The binder covers a mostly looped surface of a DUF2470 domain-containing protein from Gemmatimonadota, where aromatic side chains lie among acidic and basic ones. It is an 87-residue minibinder that meets this target with its first and third helices. Every structure and outcome here is a computed prediction, and none is a laboratory measurement.

Target: MTTETTSALAPADVLAATRDFFLGDDRMVDAWVDTESDTHIAFCTFRGNLSVAAFPDPAGPDGTRIRVTTLREEGIVPRLLAYLALAHARPSNVGP

Starting binder: DLFDEADAALQVMLLTVKALRKRPNARAKKRAQKMFDRIYRKFTGELKAKLASLSGGDPEEVAEVRTLLKNFKHAVRRLQERLRKIQ

A model of the two together, with the target as the first chain:
Amino acid sequence: MTTETTSALAPADVLAATRDFFLGDDRMVDAWVDTESDTHIAFCTFRGNLSVAAFPDPAGPDGTRIRVTTLREEGIVPRLLAYLALAHARPSNVGP
Amino acid sequence: DLFDEADAALQVMLLTVKALRKRPNARAKKRAQKMFDRIYRKFTGELKAKLASLSGGDPEEVAEVRTLLKNFKHAVRRLQERLRKIQ
Repeated sequence: MTTETTSALAPADVLAATRDFFLGDDRMVDAWVDTESDTHIAFCTFRGNLSVAAFPDPAGPDGTRIRVTTLREEGIVPRLLAYLALAHARPSNVGP
Repeated sequence: DLFDEADAALQVMLLTVKALRKRPNARAKKRAQKMFDRIYRKFTGELKAKLASLSGGDPEEVAEVRTLLKNFKHAVRRLQERLRKIQ
């Protein structure tokens, strides 16, 4: 499954917020980092995997394009996208 | 099914760690450690049996179950370590 969306967060901030979603104290599923780079972060879980790639998209509506790819973690994608949207809406701090 | 049951058990373990981080309790920690050990033995045993039952079967299904067993062991080990570090 692959889903694309956009964000006003810089790509690095998208990836940081994704890490916080999966590894923070309020995490909804136990996950661990498989691979990561300046443009993506990938997680393993018991059931499957999920990766987030973030790229500059200056021609797009928000400046950043996000690509979410998953095997067997489709149910968590809407929650991840909602979390990323709320990270943009927080006015005082980008951190967890 | 077995995969859903294993996933539910991991979720119970995650919630247990979260609750104990919020309110540490030595007796509850010891009970949780025993529960994590029982969950580990139960589901690794069942996943190994599932893998054995697929002997000579579809290689893709064999690879899937083998990966689930590996990932289950890893997930439990991570949760056991998080539990051990409480307090």

Each candidate mutates the incumbent, the best binder so far, and is compared with it.

In the first helix, Gln11 hydrogen-bonds to the backbone of target Met28. Would Gln11Ile change predicted binding? Yes, it weakens, and no reliable bound arrangement emerges. Isoleucine's side chain cannot hydrogen-bond, which may explain the loss.

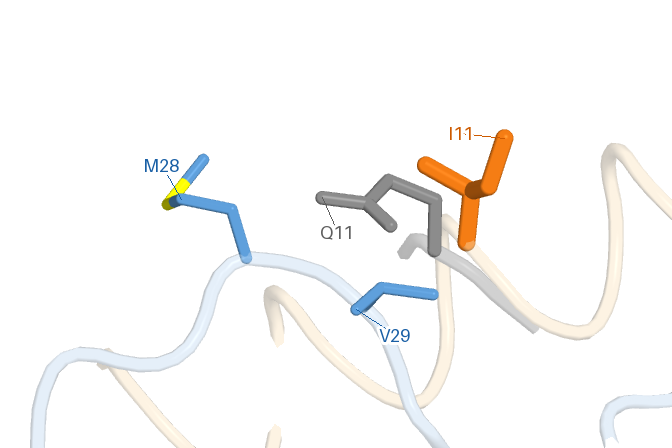
Gln11Ile near target Met28 and Val29, with the old side chain gray, the new one orange and target residues blue. Here and below, any dashes link polar atoms that lie close in one sampled model; the text goes by what most predictions agree on, which may be fewer bonds.

Binder Leu10 rests against target Phe46. How would you characterise the effect of Leu10Ala? Very unfavourable: predicted binding suffers greatly, and the binder's placement becomes uncertain. A methyl group probably leaves bare much of the ring that leucine covers.

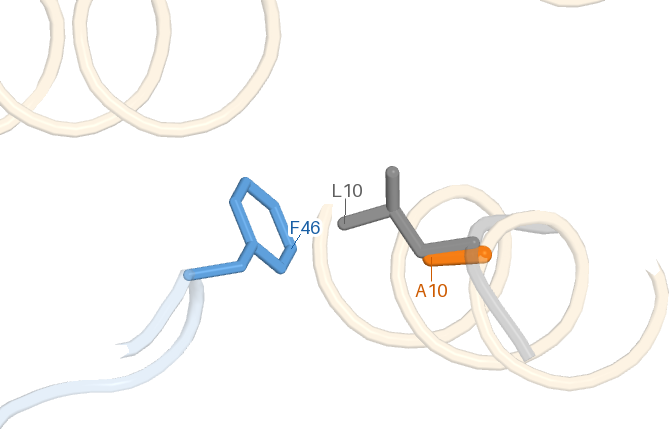
Leu10Ala beside target Phe46.

In the third helix, Ala75 lies against target Trp32. Does Ala75Ser enhance predicted affinity? Yes, and this candidate becomes the incumbent. Serine keeps the tryptophan contact and adds a hydrogen bond to target Asp30, apparently supplying a polar partner with little extra bulk.

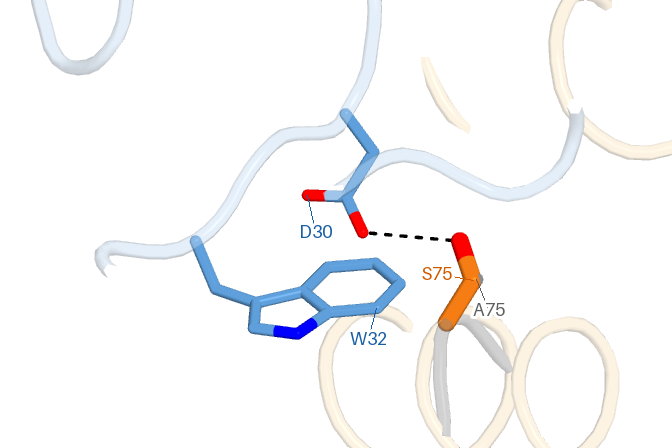
Ala75Ser with target Asp30 and Trp32.

Binder Asn71 touches target Trp32 and Phe46 and hydrogen-bonds to the Thr45 backbone. Binder Arg78 forms a salt bridge with target Asp30, bonds to the Ala31 backbone, and lies against Trp32 and near Arg27. Do Asn71Asp and Arg78Asp together reduce the modelled hold? Yes, severely, leaving no dependable pose. Both remove hydrogen-bond donors, and Asp78 may repel the target's Asp30, but their effects cannot be separated.

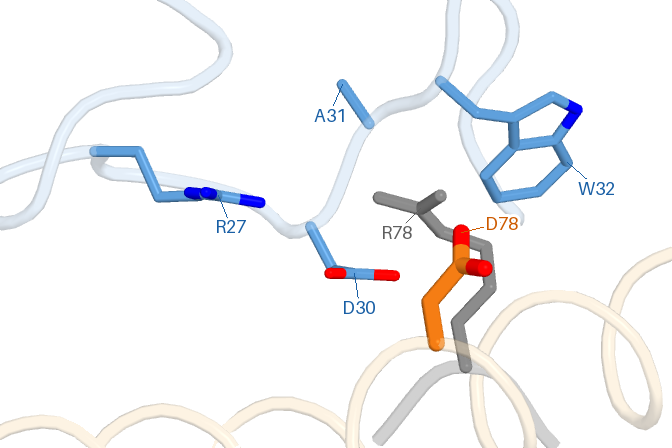
Arg78Asp amid target Arg27, Asp30, Ala31 and Trp32.

Binder Phe72 contacts target Phe46. What would you expect from Phe72Ile? Expect weaker binding. Isoleucine still reaches the ring, and binder Asn71 gains a hydrogen bond to that residue's backbone, but a branched aliphatic group may fit less well than an aromatic face.

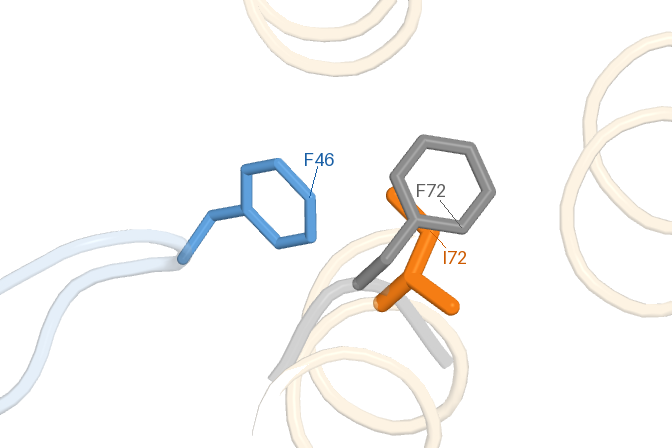
Phe72Ile next to target Phe46.

Binder Glu64 makes a salt bridge with target Arg72. Would Glu64Gln alter predicted binding? Essentially no, so the incumbent stays. Glutamine only grazes the arginine, suggesting that this charge pair contributes little.

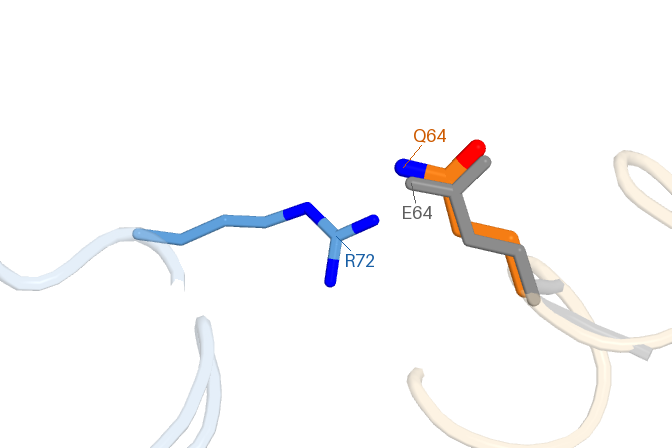
Glu64Gln and target Arg72.

What is the effect of Phe72Trp, replacing the binder ring that sits against target Phe46? Neutral: modelled binding is about the same, and phenylalanine stays. Tryptophan keeps the contact. Set beside isoleucine, this suggests that the position prefers an aromatic ring but gains nothing from a larger one.

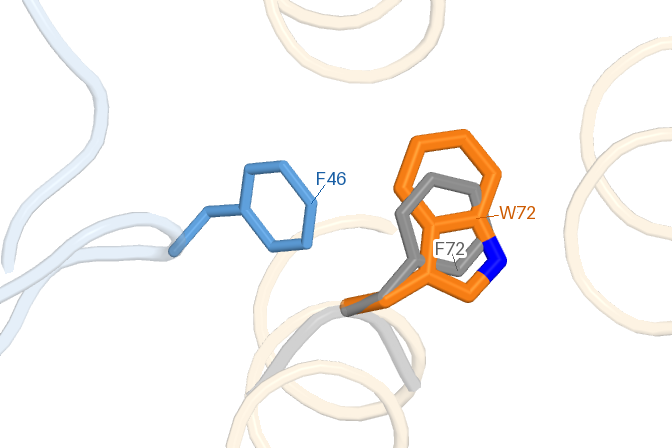
Phe72Trp against target Phe46.

Binder Ala6 also borders target Phe46. Does Ala6Asp raise predicted affinity? No, it lowers it. Aspartate still meets the ring, and binder Phe3 now packs there too, but a larger, charged group is probably ill suited to this nonpolar spot.

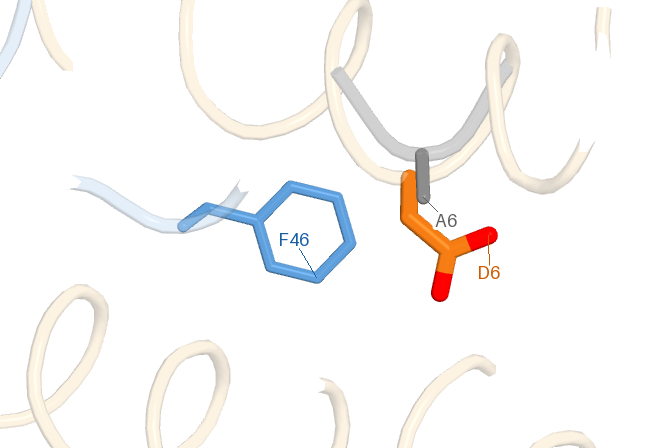
Ala6Asp beside target Phe46.

Binder His74 leans on target Trp32. Does His74Lys loosen the modelled hold? No, it becomes firmer, making this the incumbent. Lysine touches the same tryptophan, so the contacts alone do not explain the gain, though a positive charge may be welcome near the aromatic ring.

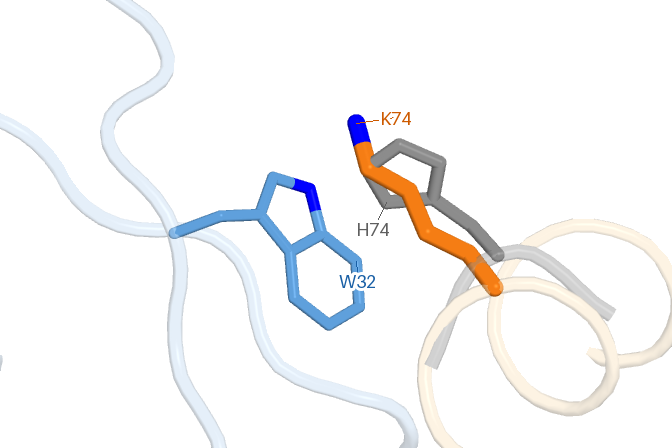
His74Lys alongside target Trp32.

Binder Leu68 nestles against target Phe46 and Arg47. What should follow from Leu68Tyr? Expect far weaker binding. The complex can no longer be modelled with confidence, perhaps because the long, rigid ring does not fit the space leucine fills.

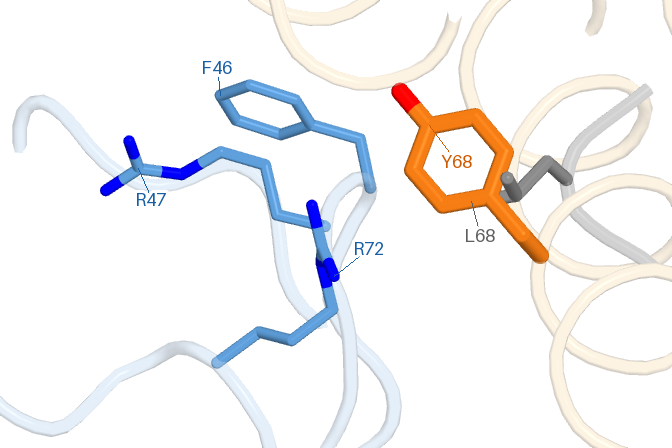
Leu68Tyr with target Phe46, Arg47 and Arg72.

Would Ala6Leu, at the binder alanine adjoining target Phe46, make a difference to predicted binding? Yes, it is much weaker. Leucine and binder Phe3 both contact the ring, but three links vanish: the salt bridges from binder Asp4 to target Arg47 and binder Glu64 to target Arg72, and binder Asn71's bond to the target Thr45 backbone. With both aspartate and leucine faring poorly, position 6 seems short of room.

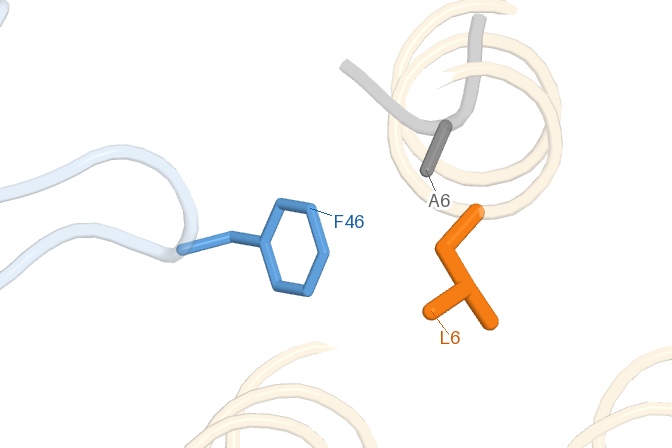
Ala6Leu next to target Phe46.

Binder Phe3 only brushes target Phe46 and Arg47. How does Phe3Val affect binding? Favourably: predicted binding improves, and valine is carried forward. It settles against the target's Phe46, so a compact side chain may fit this edge better than a ring does.

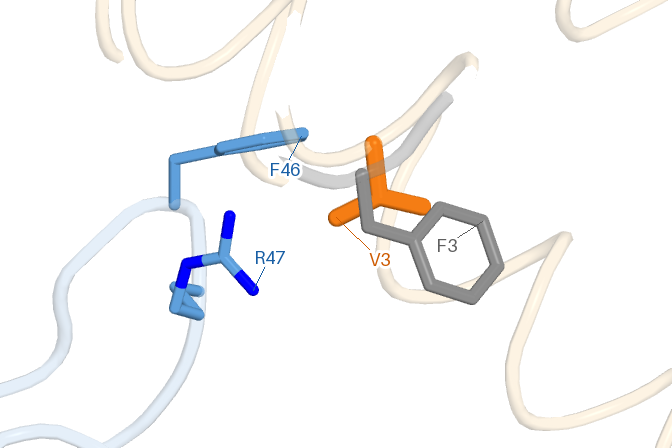
Phe3Val near target Phe46 and Arg47.

Binder Asp4 pairs with target Arg47, and binder Leu79 touches target Asp30. Do Asp4Ser and Leu79Val together enhance predicted affinity? No, it is diminished. Serine finds no lasting partner, valine keeps the aspartate contact, and binder Gln11 loses its bond to target Met28. The missing salt bridge is a plausible cause, but neither mutation is tested alone.

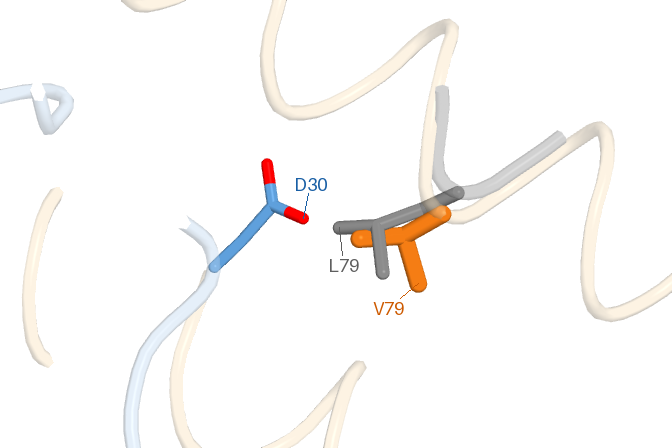
Leu79Val beside target Asp30.

Binder Asp7 lies against target Phe46 and Arg47, forming a salt bridge with the latter. Does Asp7Thr reduce the modelled hold? No, it is about the same, and aspartate stays. Threonine scarcely reaches either residue. The bridge may be dispensable because binder Asp4 can pair with the same arginine.

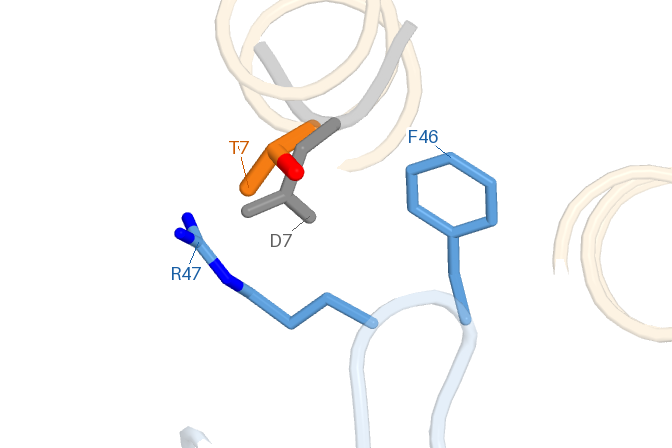
Asp7Thr with target Phe46 and Arg47.

Binder Lys74 rests on target Trp32. What would you expect of Lys74Leu? Expect weaker binding. Leucine maintains the contact, as histidine and lysine do, so lysine's advantage plausibly comes from its charge or flexible reach.

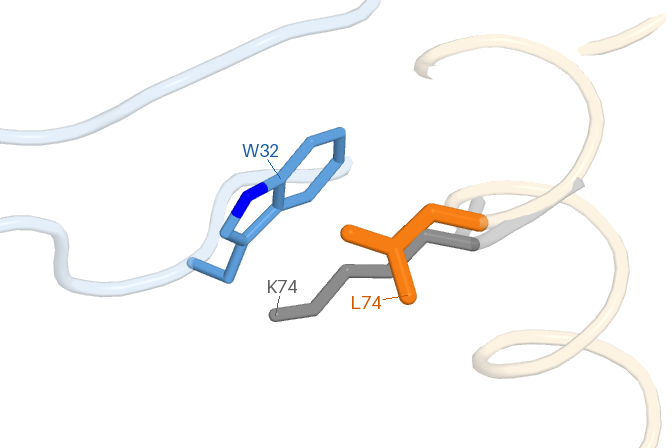
Lys74Leu against target Trp32.

Binder Lys18 touches target Asp26 and hydrogen-bonds to the Arg27 backbone, while binder Arg82 sits against that like-charged arginine. Would Lys18Tyr with Arg82Gly shift predicted binding? Hardly, and the incumbent stands. Tyrosine skims target Asp25 and Asp26, glycine makes no stable contact, and binder Arg21 gains packing against target Asp25. Relief from repulsion may offset the lost hydrogen bond, or both changes may matter little.

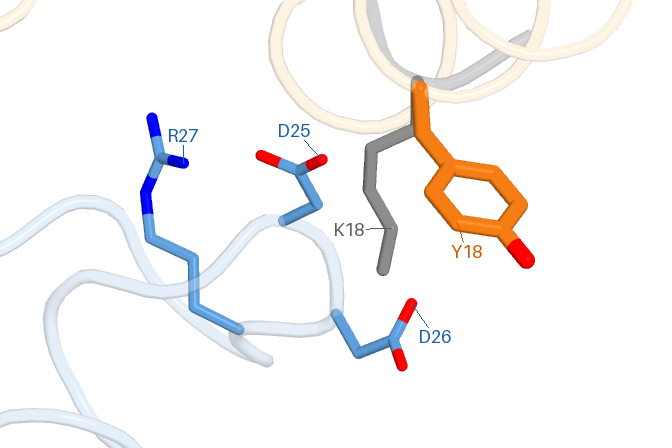
Lys18Tyr near target Asp25, Asp26 and Arg27.

Binder Phe72 meets target Phe46, and binder Leu79 meets target Asp30. What is the joint effect of Phe72Met and Leu79Lys? Unfavourable: predicted binding suffers. Both contacts persist, lysine adds a salt bridge to the aspartate, and binder Asn71 bonds to the target Phe46 backbone. However, binder Gln11 loses its bond to target Met28, and binder Leu14 and Lys18 stop packing against target Arg27 and Asp26, respectively. Losing the ring at 72 could be responsible, as isoleucine suggests, but lysine may share the blame.

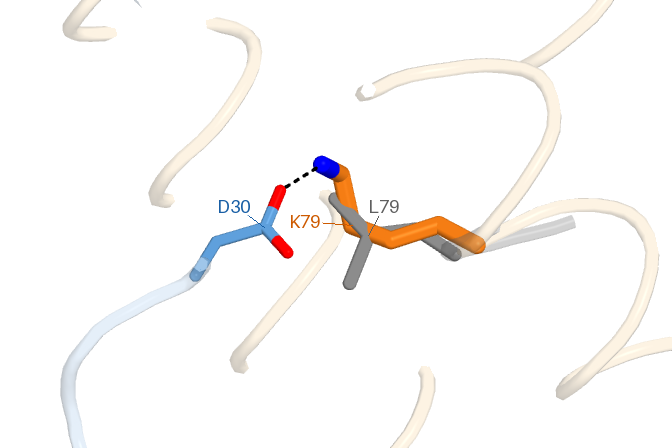
Leu79Lys next to target Asp30.

Binder Asn71 contacts target Trp32 and Phe46 and bonds to the Thr45 backbone, and binder Arg82 faces target Arg27. Do Asn71Tyr and Arg82Glu together enhance predicted affinity? Yes, and both are kept. Tyrosine trades the hydrogen bond for packing across target Trp32, Cys44, Thr45 and Phe46, while glutamate replaces a like-charge pairing with a salt bridge to target Arg27. Binder Lys18 also gains a bond to the target Asp26 backbone, and binder Arg21 and Ser75 gain packing against target Asp25 and Asp30, respectively. Broader packing and matched charges could both help, and neither mutation can take sole credit.

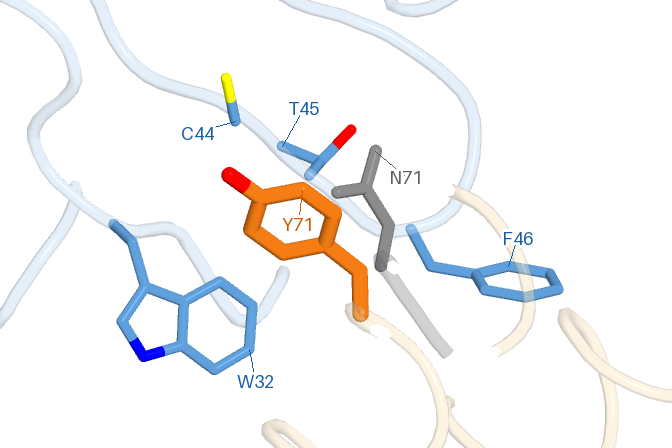
Asn71Tyr among target Trp32, Cys44, Thr45 and Phe46.

This candidate is the overall best, carrying Phe3Val, Asn71Tyr, His74Lys, Ala75Ser and Arg82Glu. Its interface is modelled with confidence, and it is predicted to bind far better than the starting design.

Final binder: DLVDEADAALQVMLLTVKALRKRPNARAKKRAQKMFDRIYRKFTGELKAKLASLSGGDPEEVAEVRTLLKYFKKSVRRLQEELRKIQ

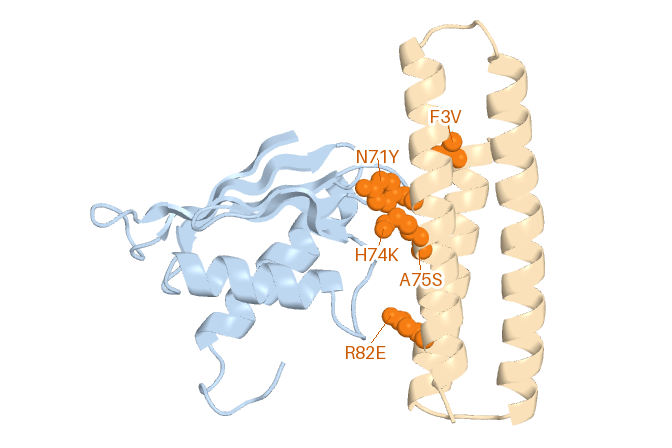
The final complex, with the target pale blue, the binder pale orange and side chains that differ from the start shown as orange spheres.

The predictions favour a close-fitting nonpolar cradle for the target's Phe46: binder valine at 3, a small alanine at 6, leucines at 10 and 68, and an aromatic ring at 72. They disfavour bulk or a negative charge at 6, trimming 10 to alanine, tyrosine at 68 and isoleucine at 72.

Around the target's Trp32 and Asp30, they favour binder lysine at 74 over histidine or leucine, and a small hydrogen-bond donor at 75. Binder Tyr71, spanning the target's two aromatic residues, and Glu82, opposite target Arg27, are favoured as a pair. Keeping binder Arg78, Asp4 and Leu79 and avoiding aspartate at 71 also look prudent, though this evidence comes only from double mutations.

Along the target's loop from Asp25 to Val29, binder Leu14, Lys18 and Arg21 supply the final contacts. Glutamine is preferred to isoleucine at binder position 11, although its backbone bond is absent from the final model. The salt bridges from binder positions 7 and 64 each appear expendable, so the predictions favour securing the fit around the target's aromatic residues before adding charge pairs.